User: The target is a conserved domain protein from Porphyromonas.

Target sequence: MEKVHYAAIDVGSNAVRLLIKCVNSEGMEEPLSKVLIMRVPIRLGEDSFTKGYIGEEKTDNMVRLMRAYYEMMQIYRVKDYRACATSAMRDASNAEAVIAQIREKTGIHIDIIDGDEEARLVSDNHIEQIISDGGNYIYLDVGGGSTELTIPAAEIFLEVADITGAKTIIAPIVGLADGIIEDLYIRHQSQPS

Starting minibinder: ENRAFMRLPPSINSEEQLKEALLKAARKLVGDEYEISIEMHVLEKGKRKLFLGKQEITKRKRQ

A model of the two together, with the target as the first chain:
Amino acid sequence: MEKVHYAAIDVGSNAVRLLIKCVNSEGMEEPLSKVLIMRVPIRLGEDSFTKGYIGEEKTDNMVRLMRAYYEMMQIYRVKDYRACATSAMRDASNAEAVIAQIREKTGIHIDIIDGDEEARLVSDNHIEQIISDGGNYIYLDVGGGSTELTIPAAEIFLEVADITGAKTIIAPIVGLADGIIEDLYIRHQSQPS
Amino acid sequence: ENRAFMRLPPSINSEEQLKEALLKAARKLVGDEYEISIEMHVLEKGKRKLFLGKQEITKRKRQ
């Protein structure tokens, strides 16, 4: 029996990630297993948060990268995918033109998602199990690390914990791309084959 | 890799408190040549609040 694969593309501020998972056989503890993880540091935030738009160099590299990700998805015969762009693309004045060019040249459609959709994708039942103790939590995502910034995200997390009095820091094992794939998996379970 | 959950003490319960803490922490660790932007959303599930903070730190450029 041929395994079913789903893919997520996370178009972030500091990197563009591809995650491919396959559906596990019956009896496995987890329904999905990671098959491929790719991370390419196209730093859209360097353009978007300083100039307000994404420059031609990064646009060209996005087209090249989306071609590469498309081919990887074809190799794994990915059944369905979703590409989501967050704050850097969302804030860029030319975001829709860049997305249109990528779609034209590669066939990949990138959805710009708002903070509520991002939150939904990240905060599935898995994350709720982690935070089930009745307390308040912050999920903090630190981006914008240019090649010139050498401060590890962990130092920012520790300083925030010091300022707020937080005593517990939990490294998540899931991110946006994982949430996208879980969402796709659930949607396809409800559809007739 | 650049993500974490933190359990907040009861005294920290608002977006404003968290935005201030995030800005203060980042500014302390990076210099004035960096722009710091913060986006935050709140999900309420019963009495619990989950704050979803996204912080971007970029070097200022005029070109």
């Amino acid at each position: 029996m041929e395994k079913v694969h789903y893919a997520a593309i996370d178009v972030g501020s500091n990197a563009v990630r591809l995650l491919i998972k396959c559906v596990n056989s019956e009896g496995m503890e987890e329904p999905l297993s990671k098959v491929l993880i790719m991370r390419v540091p196209i730093r859209l935030g360097e353009d978007s948060f300083t100039k307000g738009y994404i420059g031609e160099e990064k646009t060209d590299n996005m087209v090249r990268l989306m071609r590469a990700y498309y081919e990887m998805m074809q190799i794994y015969r990915v059944k369905d995918y979703r590409a989501c762009a967050t704050s850097a693309m969302r804030d860029a004045s030319n975001a829709e033109a860049v997305i249109a060019q990528i779609r034209e040249k590669t066939g990949i459609h990138i959805d710009i998602i708002d903070g509520d959709e991002e939150a939904r994708l990240v905060s599935d039942n898995h994350i709720e199990q982690i935070i089930s103790d009745g307390g308040n939590y912050i999920y903090l995502d630190v981006g914008g690390g240019s090649t010139e910034l050498t401060i590890p995200a962990a130092e920012i997390f520790l300083e925030v914990a010091d300022i707020t009095g937080a005593k517990t820091i939990i490294a998540p094992i899931v991110g946006l791309a994982d949430g996208i794939i879980e969402d796709l998996y659930i949607r396809h379970q409800s559809q007739p084959s | 890799e650049n993500r974490a959950f933190m359990r907040l003490p009861p005294s920290i319960n608002s977006e404003e408190q968290l935005k201030e803490a995030l800005l203060k922490a980042a500014r302390k660790l990076v210099g004035d040549e960096y722009e710091i932007s913060i986006e935050m959303h709140v999900l309420e599930k019963g009495k619990r609040k989950l704050f979803l903070g996204k912080q971007e730190i970029t070097k200022r450029k005029r070109q």

Every structure and binding outcome here comes from computation rather than measurement.

The first mutant changes L to K at position 22, E to L at 39, L to A at 43 and F to L at 51. The old residues touch target L140 and V160, R90, A119, and I138, respectively. Would you expect this to destabilise the complex?

Reply: Yes, likely severely, and no reliable binding arrangement emerges. Putting lysine in a nonpolar contact and removing the salt bridge to target R90 could both hurt, but the mutations cannot be separated. The starting design remains the parent, which only an improvement replaces.

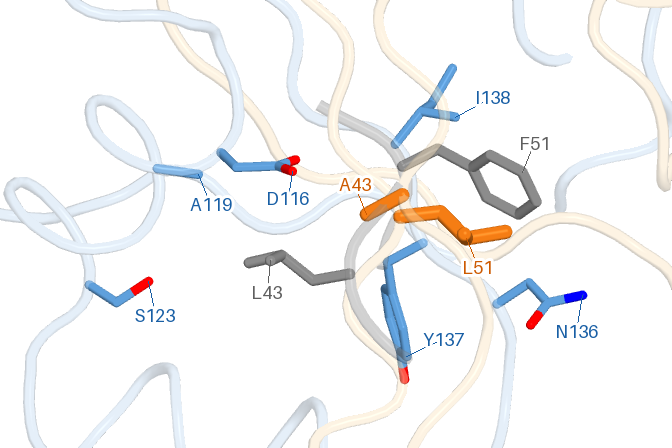
Binder positions 51 (F to L) and 43 (L to A) near target I138 and A119, with old side chains gray, new ones orange and target residues blue. Only one of the repeated predictions is pictured each time, with dashes for its possible hydrogen bonds; the text follows the consensus of the predictions, so the two can differ.

User: Binder L8, in a loop, rests against target N136, Y137 and I138. Does L to Q at position 8 weaken or strengthen the association?

Reply: It is predicted to weaken it greatly. Glutamine keeps the backbone hydrogen bond to target N136 but loses Y137. A polar amide probably suits this pocket poorly.

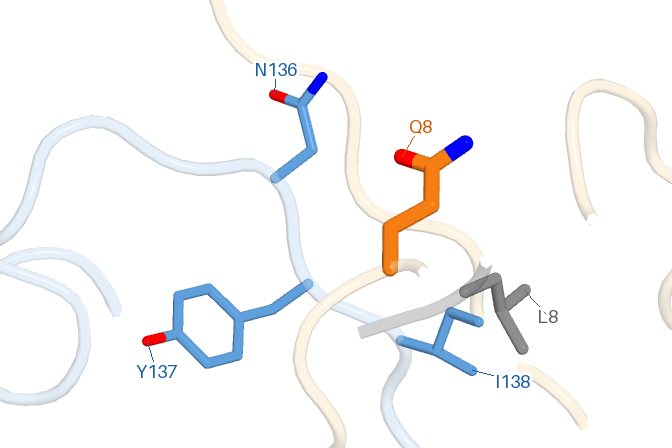
L to Q at position 8, beside target N136, Y137 and I138.

User: Take R to I at position 48 and F to W at 51. Binder R48 hydrogen-bonds to target I131's backbone, while F51 pairs with the target's strand and covers I138. Might this mutant bind more poorly?

Reply: No, predicted binding is similar, so the parent stays. Binder I48 lies against target I131 and G134, and W51 keeps the pairing while adding a hydrogen bond to target N136. A larger ring seems tolerable there.

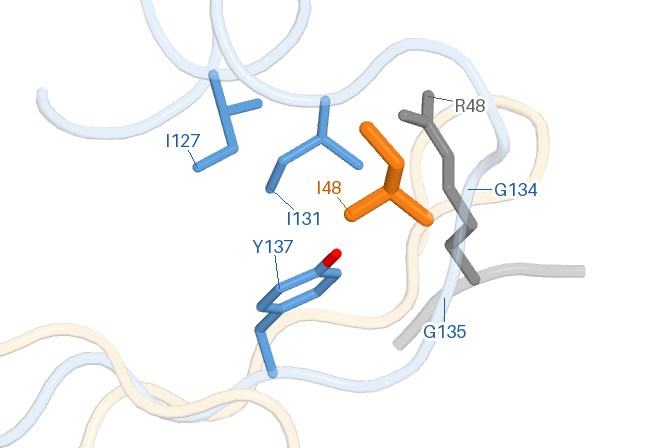
R to I at position 48, overlaid near target I131 and G134.

User: Next come L to I at positions 18 and 22, Q to A at 55 and I to L at 57. The helix leucines touch target I138, L140 and V160, while binder Q55 and I57 bond to the target's backbone. Which binds more strongly, mutant or parent?

Reply: Neither; they look equivalent in the predictions. Binder I22 loses target V160, and L57 gains target V142. The backbone bonds persist, which probably explains the tolerance.

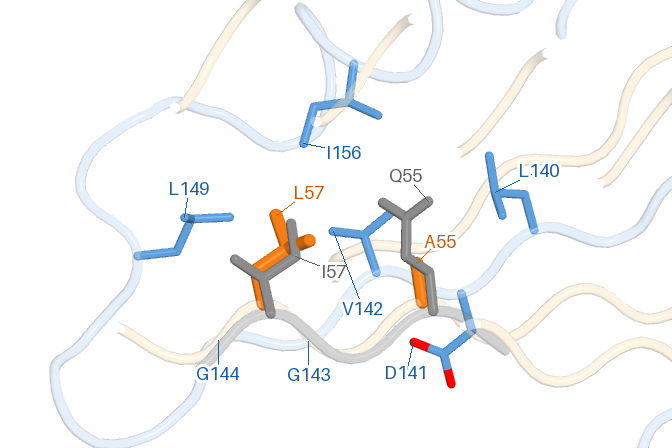
I to L at position 57 and Q to A at 55, near target D141, V142 and L149.

User: Consider V to F at position 30, R to D at 48, K to Q at 49 and F to L at 51. Binder V30 grazes target L149 and I151; the others line target I131 and N136 to Y139. Gain, loss or wash?

Reply: A large predicted loss, without a dependable model of the complex. Binder D48 might be repelled by nearby target E128, but no mutation is isolated.

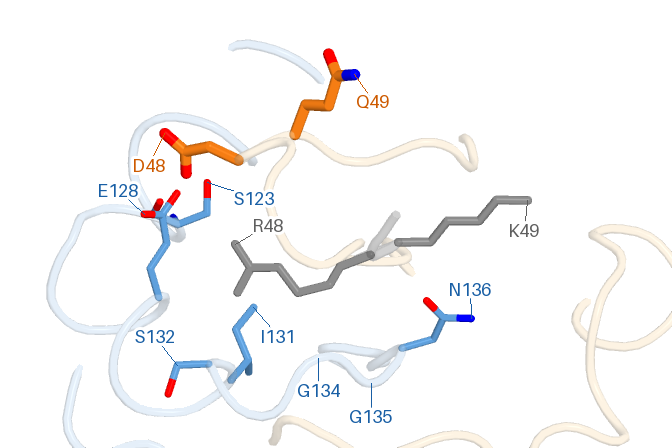
R to D at position 48 and K to Q at 49, overlaid on the parent's pose near target E128 and N136.

User: Now M to K at position 6, F to D at 51, Q to F at 55 and I to Q at 57. Binder M6 nestles among target I138, F157, V160 and A161, and the others pair along target Y137 to G143. Would you expect destabilisation?

Reply: Yes, the complex is likely badly destabilised, and its arrangement is uncertain. Burying charges at binder positions 6 and 51 is a plausible cause.

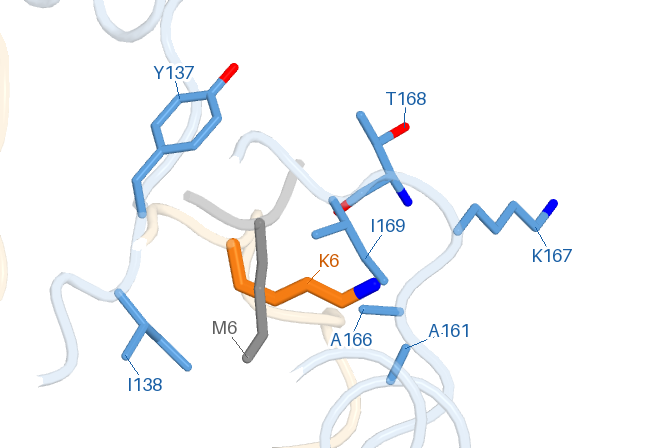
M to K at position 6, near target I138, A161 and I169.

User: Binder R3 forms salt bridges with target D10 and D141, and L52 touches target A119 and Y139. Do R to K at position 3 and L to I at 52 weaken or strengthen the association?

Reply: Neither, by prediction. Lysine loses target D10 but keeps D141, and isoleucine retains leucine's partners. Both apparently preserve enough of the original chemistry.

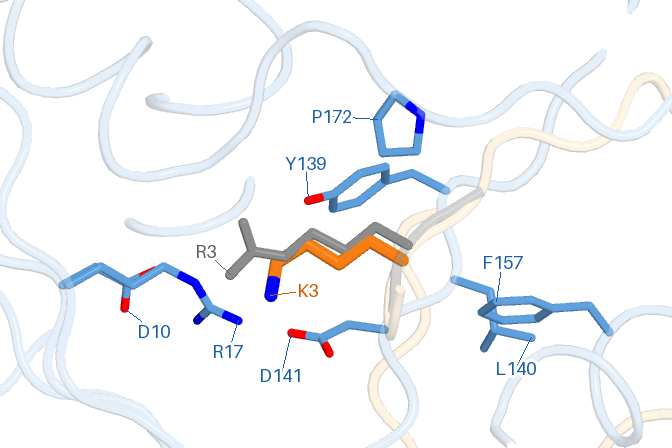
R to K at position 3, near target D10, R17 and D141.

User: Binder F5 sits against target I127, I131, Y139 and P172, and F51 against target I138. Might F to G at position 5 with F to M at 51 bind more poorly?

Reply: Yes, poorer binding is expected. Methionine still reaches target I138, whereas glycine keeps only its backbone bond to target I170. The emptied pocket is the likelier cause, though both positions change.

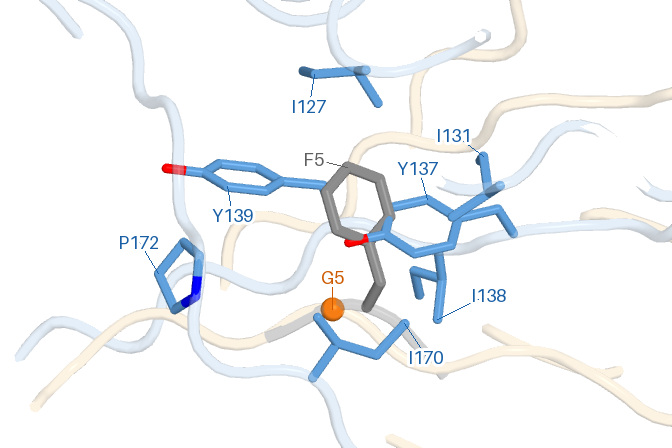
F to G at position 5, near target I127, I131 and Y139.

User: Binder E56 hydrogen-bonds to target S13, S87 and G144 and touches target F49. How does E to F at position 56 rank against the parent?

Reply: The mutant appears stronger in the predictions and becomes the parent. The hydrogen bonds go, and the ring lies against target S13, N14 and F49. Better packing or removal of the negative charge could explain it.

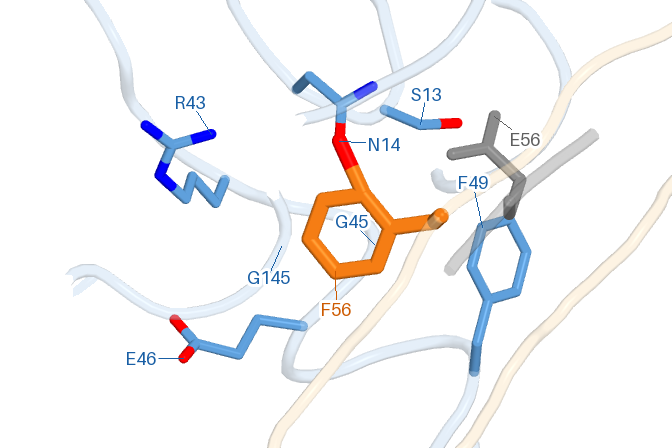
E to F at position 56, near target S13, N14 and F49.

User: Binder A4 touches target F157, and I57 touches target L149. A quick check on A to T at position 4 with I to A at 57: gain, loss or wash?

Reply: A predicted wash, so neither is kept. Threonine adds target I169, while alanine gives up L149. The effects may be small or may cancel.

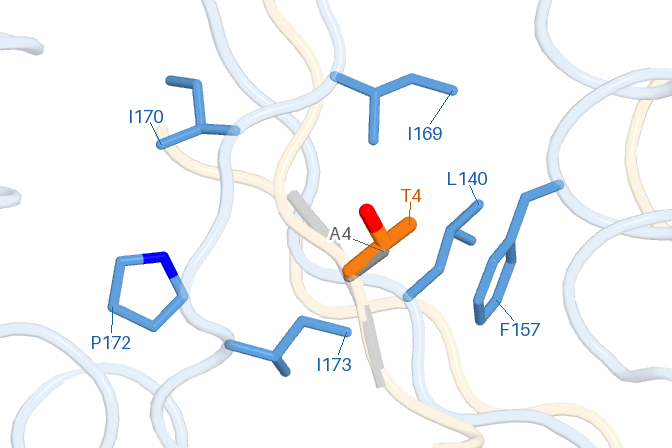
A to T at position 4, near target F157 and I169.

User: Binder Y34, on the second strand, leans on target L149. Would Y to A at position 34 destabilise the complex?

Reply: Yes, likely by a lot. Alanine only brushes target T147, and the binder shifts position. The lost contact alone seems too small an explanation; the ring may also support the binder's fold.

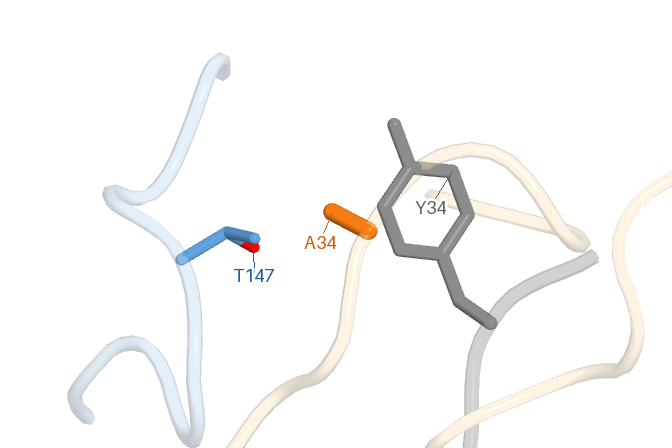
Y to A at position 34, with the parent overlaid, near target T147.

User: Binder N13 scarcely reaches target N136, and L50 contacts target S123 and Y137. Do N to D at position 13 and L to F at 50 weaken or strengthen the association?

Reply: They are predicted to strengthen it, making this the new parent. Binder D13 stays peripheral, while F50 meets target A119, S123 and Y139. The ring may fill the space between helix and strand better, although its effect is not isolated.

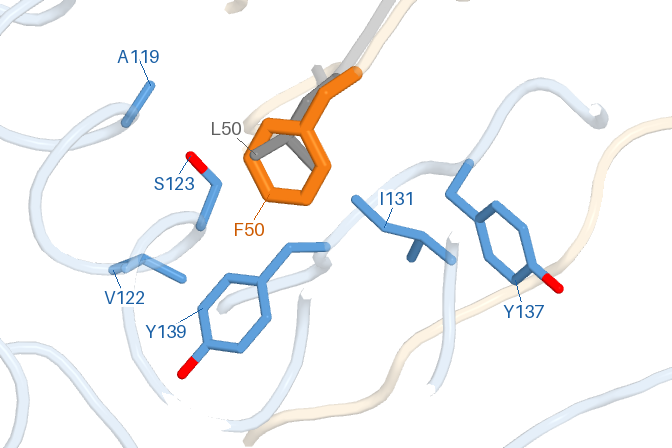
L to F at position 50, near target A119, S123 and Y139.

User: Binder F56 now touches target F49 and S87. Might F to R at position 56 bind more poorly?

Reply: No, binding should be similar, and the parent keeps phenylalanine. Arginine still contacts target F49 and adds a salt bridge to D91. Shedding glutamate's charge may therefore matter more than having a ring.

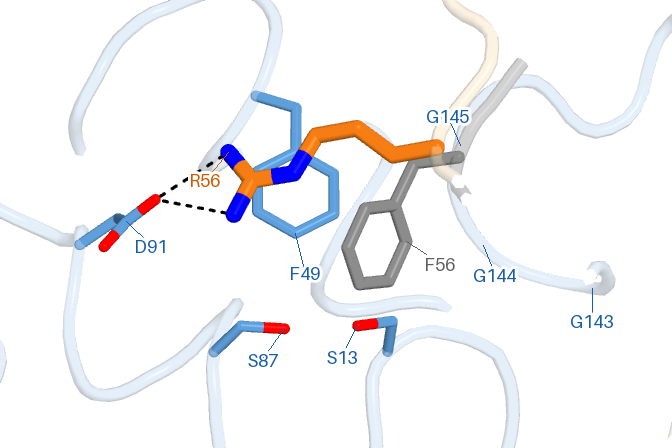
F to R at position 56, near target F49 and D91.

User: Take A to G at position 4, F to W at 5, F to Y at 50 and K to L at 54. The old residues touch target F157, I127, A119 and E118, respectively, among others. Which binds more strongly, mutant or parent?

Reply: The parent, by a wide predicted margin. Glycine loses target F157, leucine loses the E118 salt bridge, and both rings change partners. A floppier strand or crowding could contribute, but the blame cannot be assigned.

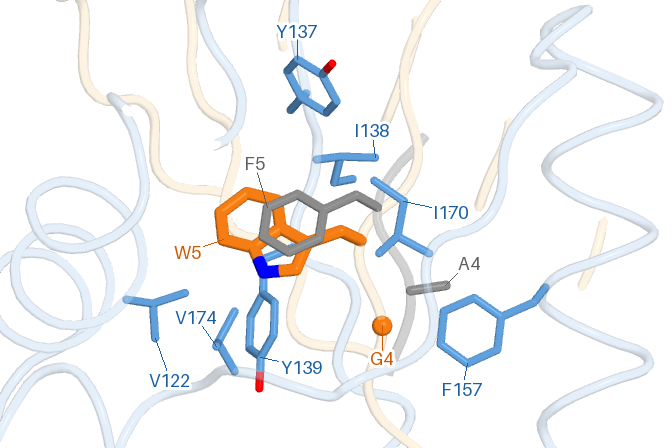
F to W at position 5 and A to G at 4, near target V122, Y139 and F157.

User: Binder A25, in the helix, faces target E159 and V160. Is A to I at position 25 a gain, loss or wash?

Reply: A large predicted loss, even though isoleucine keeps both partners and adds target I163. The contacts do not explain this; perhaps the branched side chain crowds closely fitted helices.

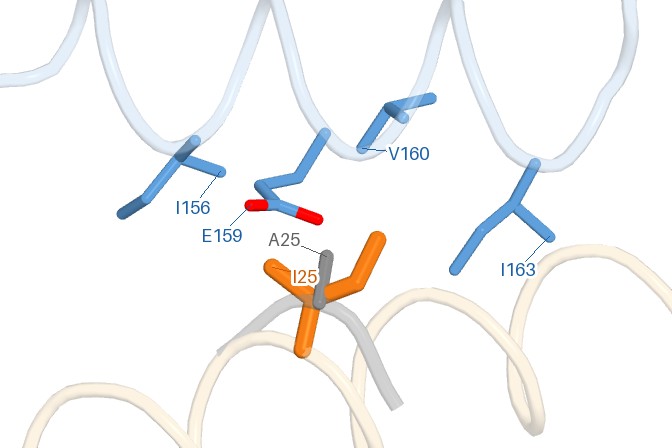
A to I at position 25, near target E159, V160 and I163.

User: Binder M6 is enclosed by target I138, L140, F157, V160 and I169. Would you expect M to E at position 6 to destabilise the complex?

Reply: Yes, likely severely, with no trustworthy bound structure. This single mutation suggests that the nonpolar pocket rejects charge, consistent with the earlier lysine mutant.

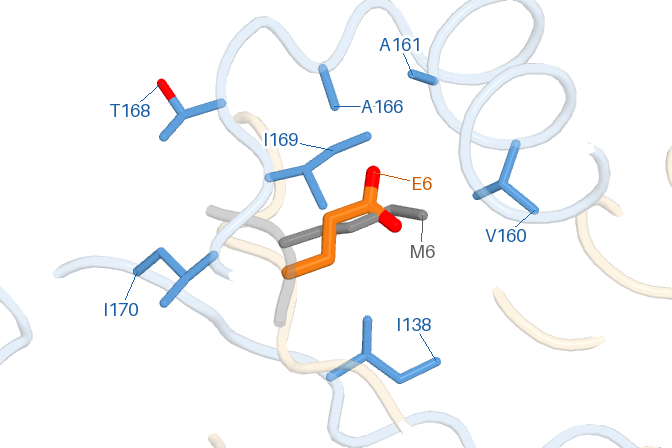
M to E at position 6, near target I138, V160 and I169.

User: Binder L8 still contacts target N136, Y137 and I138. Does L to A at position 8 weaken or strengthen the association?

Reply: It weakens it sharply in the predictions. Like glutamine, alanine loses target Y137, so the site seems to need bulk as well as nonpolar character.

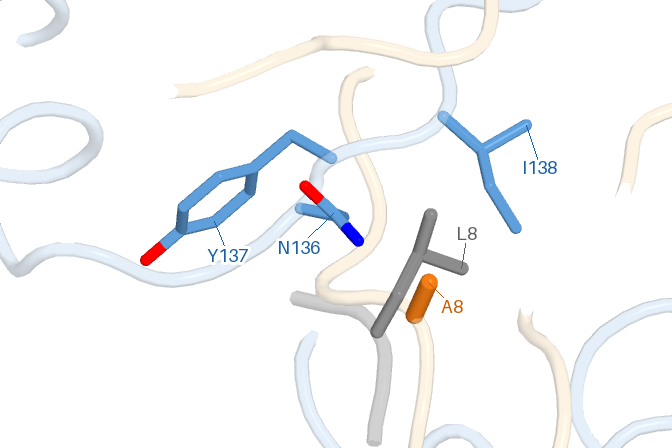
L to A at position 8, beside target N136, Y137 and I138.

User: Consider R to N at position 3, F to L at 5, L to F at 52 and G to V at 53. All four old residues contact target Y139, with binder G53 doing so through its backbone and R3 also lying near target R17. Might this mutant bind more poorly?

Reply: No, it should bind better, and it becomes the parent. Binder N3 hydrogen-bonds to target Y139 and I173, without the like-charge pairing with R17. Binder L5 reaches target I130 and I131, F52 adds target V122, and V53 meets target I138 and L140. Fuller packing and less repulsion probably help, but the credit belongs to the set.

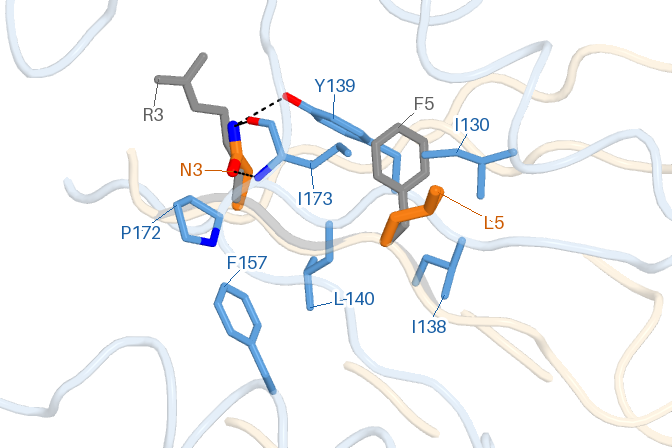
F to L at position 5 and R to N at 3, near target I130, Y139 and I173.

User: Which design is best overall, and what does this target want?

Reply: That last mutant, which is predicted to bind far better than the start, with a confidently modelled interface. It carries binder N3, L5, D13, F50, F52, V53 and F56.

Final sequence: ENNALMRLPPSIDSEEQLKEALLKAARKLVGDEYEISIEMHVLEKGKRKFFFVKQFITKRKRQ

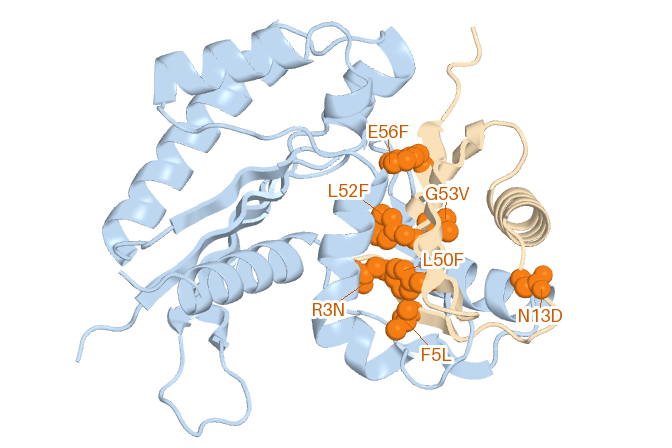
The final complex, with the target pale blue, the binder pale orange and side chains that differ from the start as orange spheres.

The predictions favor binder strands around positions 2 to 8 and 49 to 55 that pair with the target's backbone from N136 to G143, with nonpolar side chains filling the space on either face. Single mutations support methionine at binder position 6, leucine at 8, small alanine at 25, tyrosine at 34, and phenylalanine or arginine at 56.

Combined mutations suggest, less firmly, asparagine at binder position 3, leucine at 5, phenylalanine at 50 and 52, valine at 53 and an aromatic ring at 51. Positions 48, 55 and 57 appear more forgiving.

The predictions argue against charge in the pocket around target I138 and V160, shrinking binder residues 5, 8 or 34, a polar side chain at 8, extra bulk at 25 and glutamate at 56.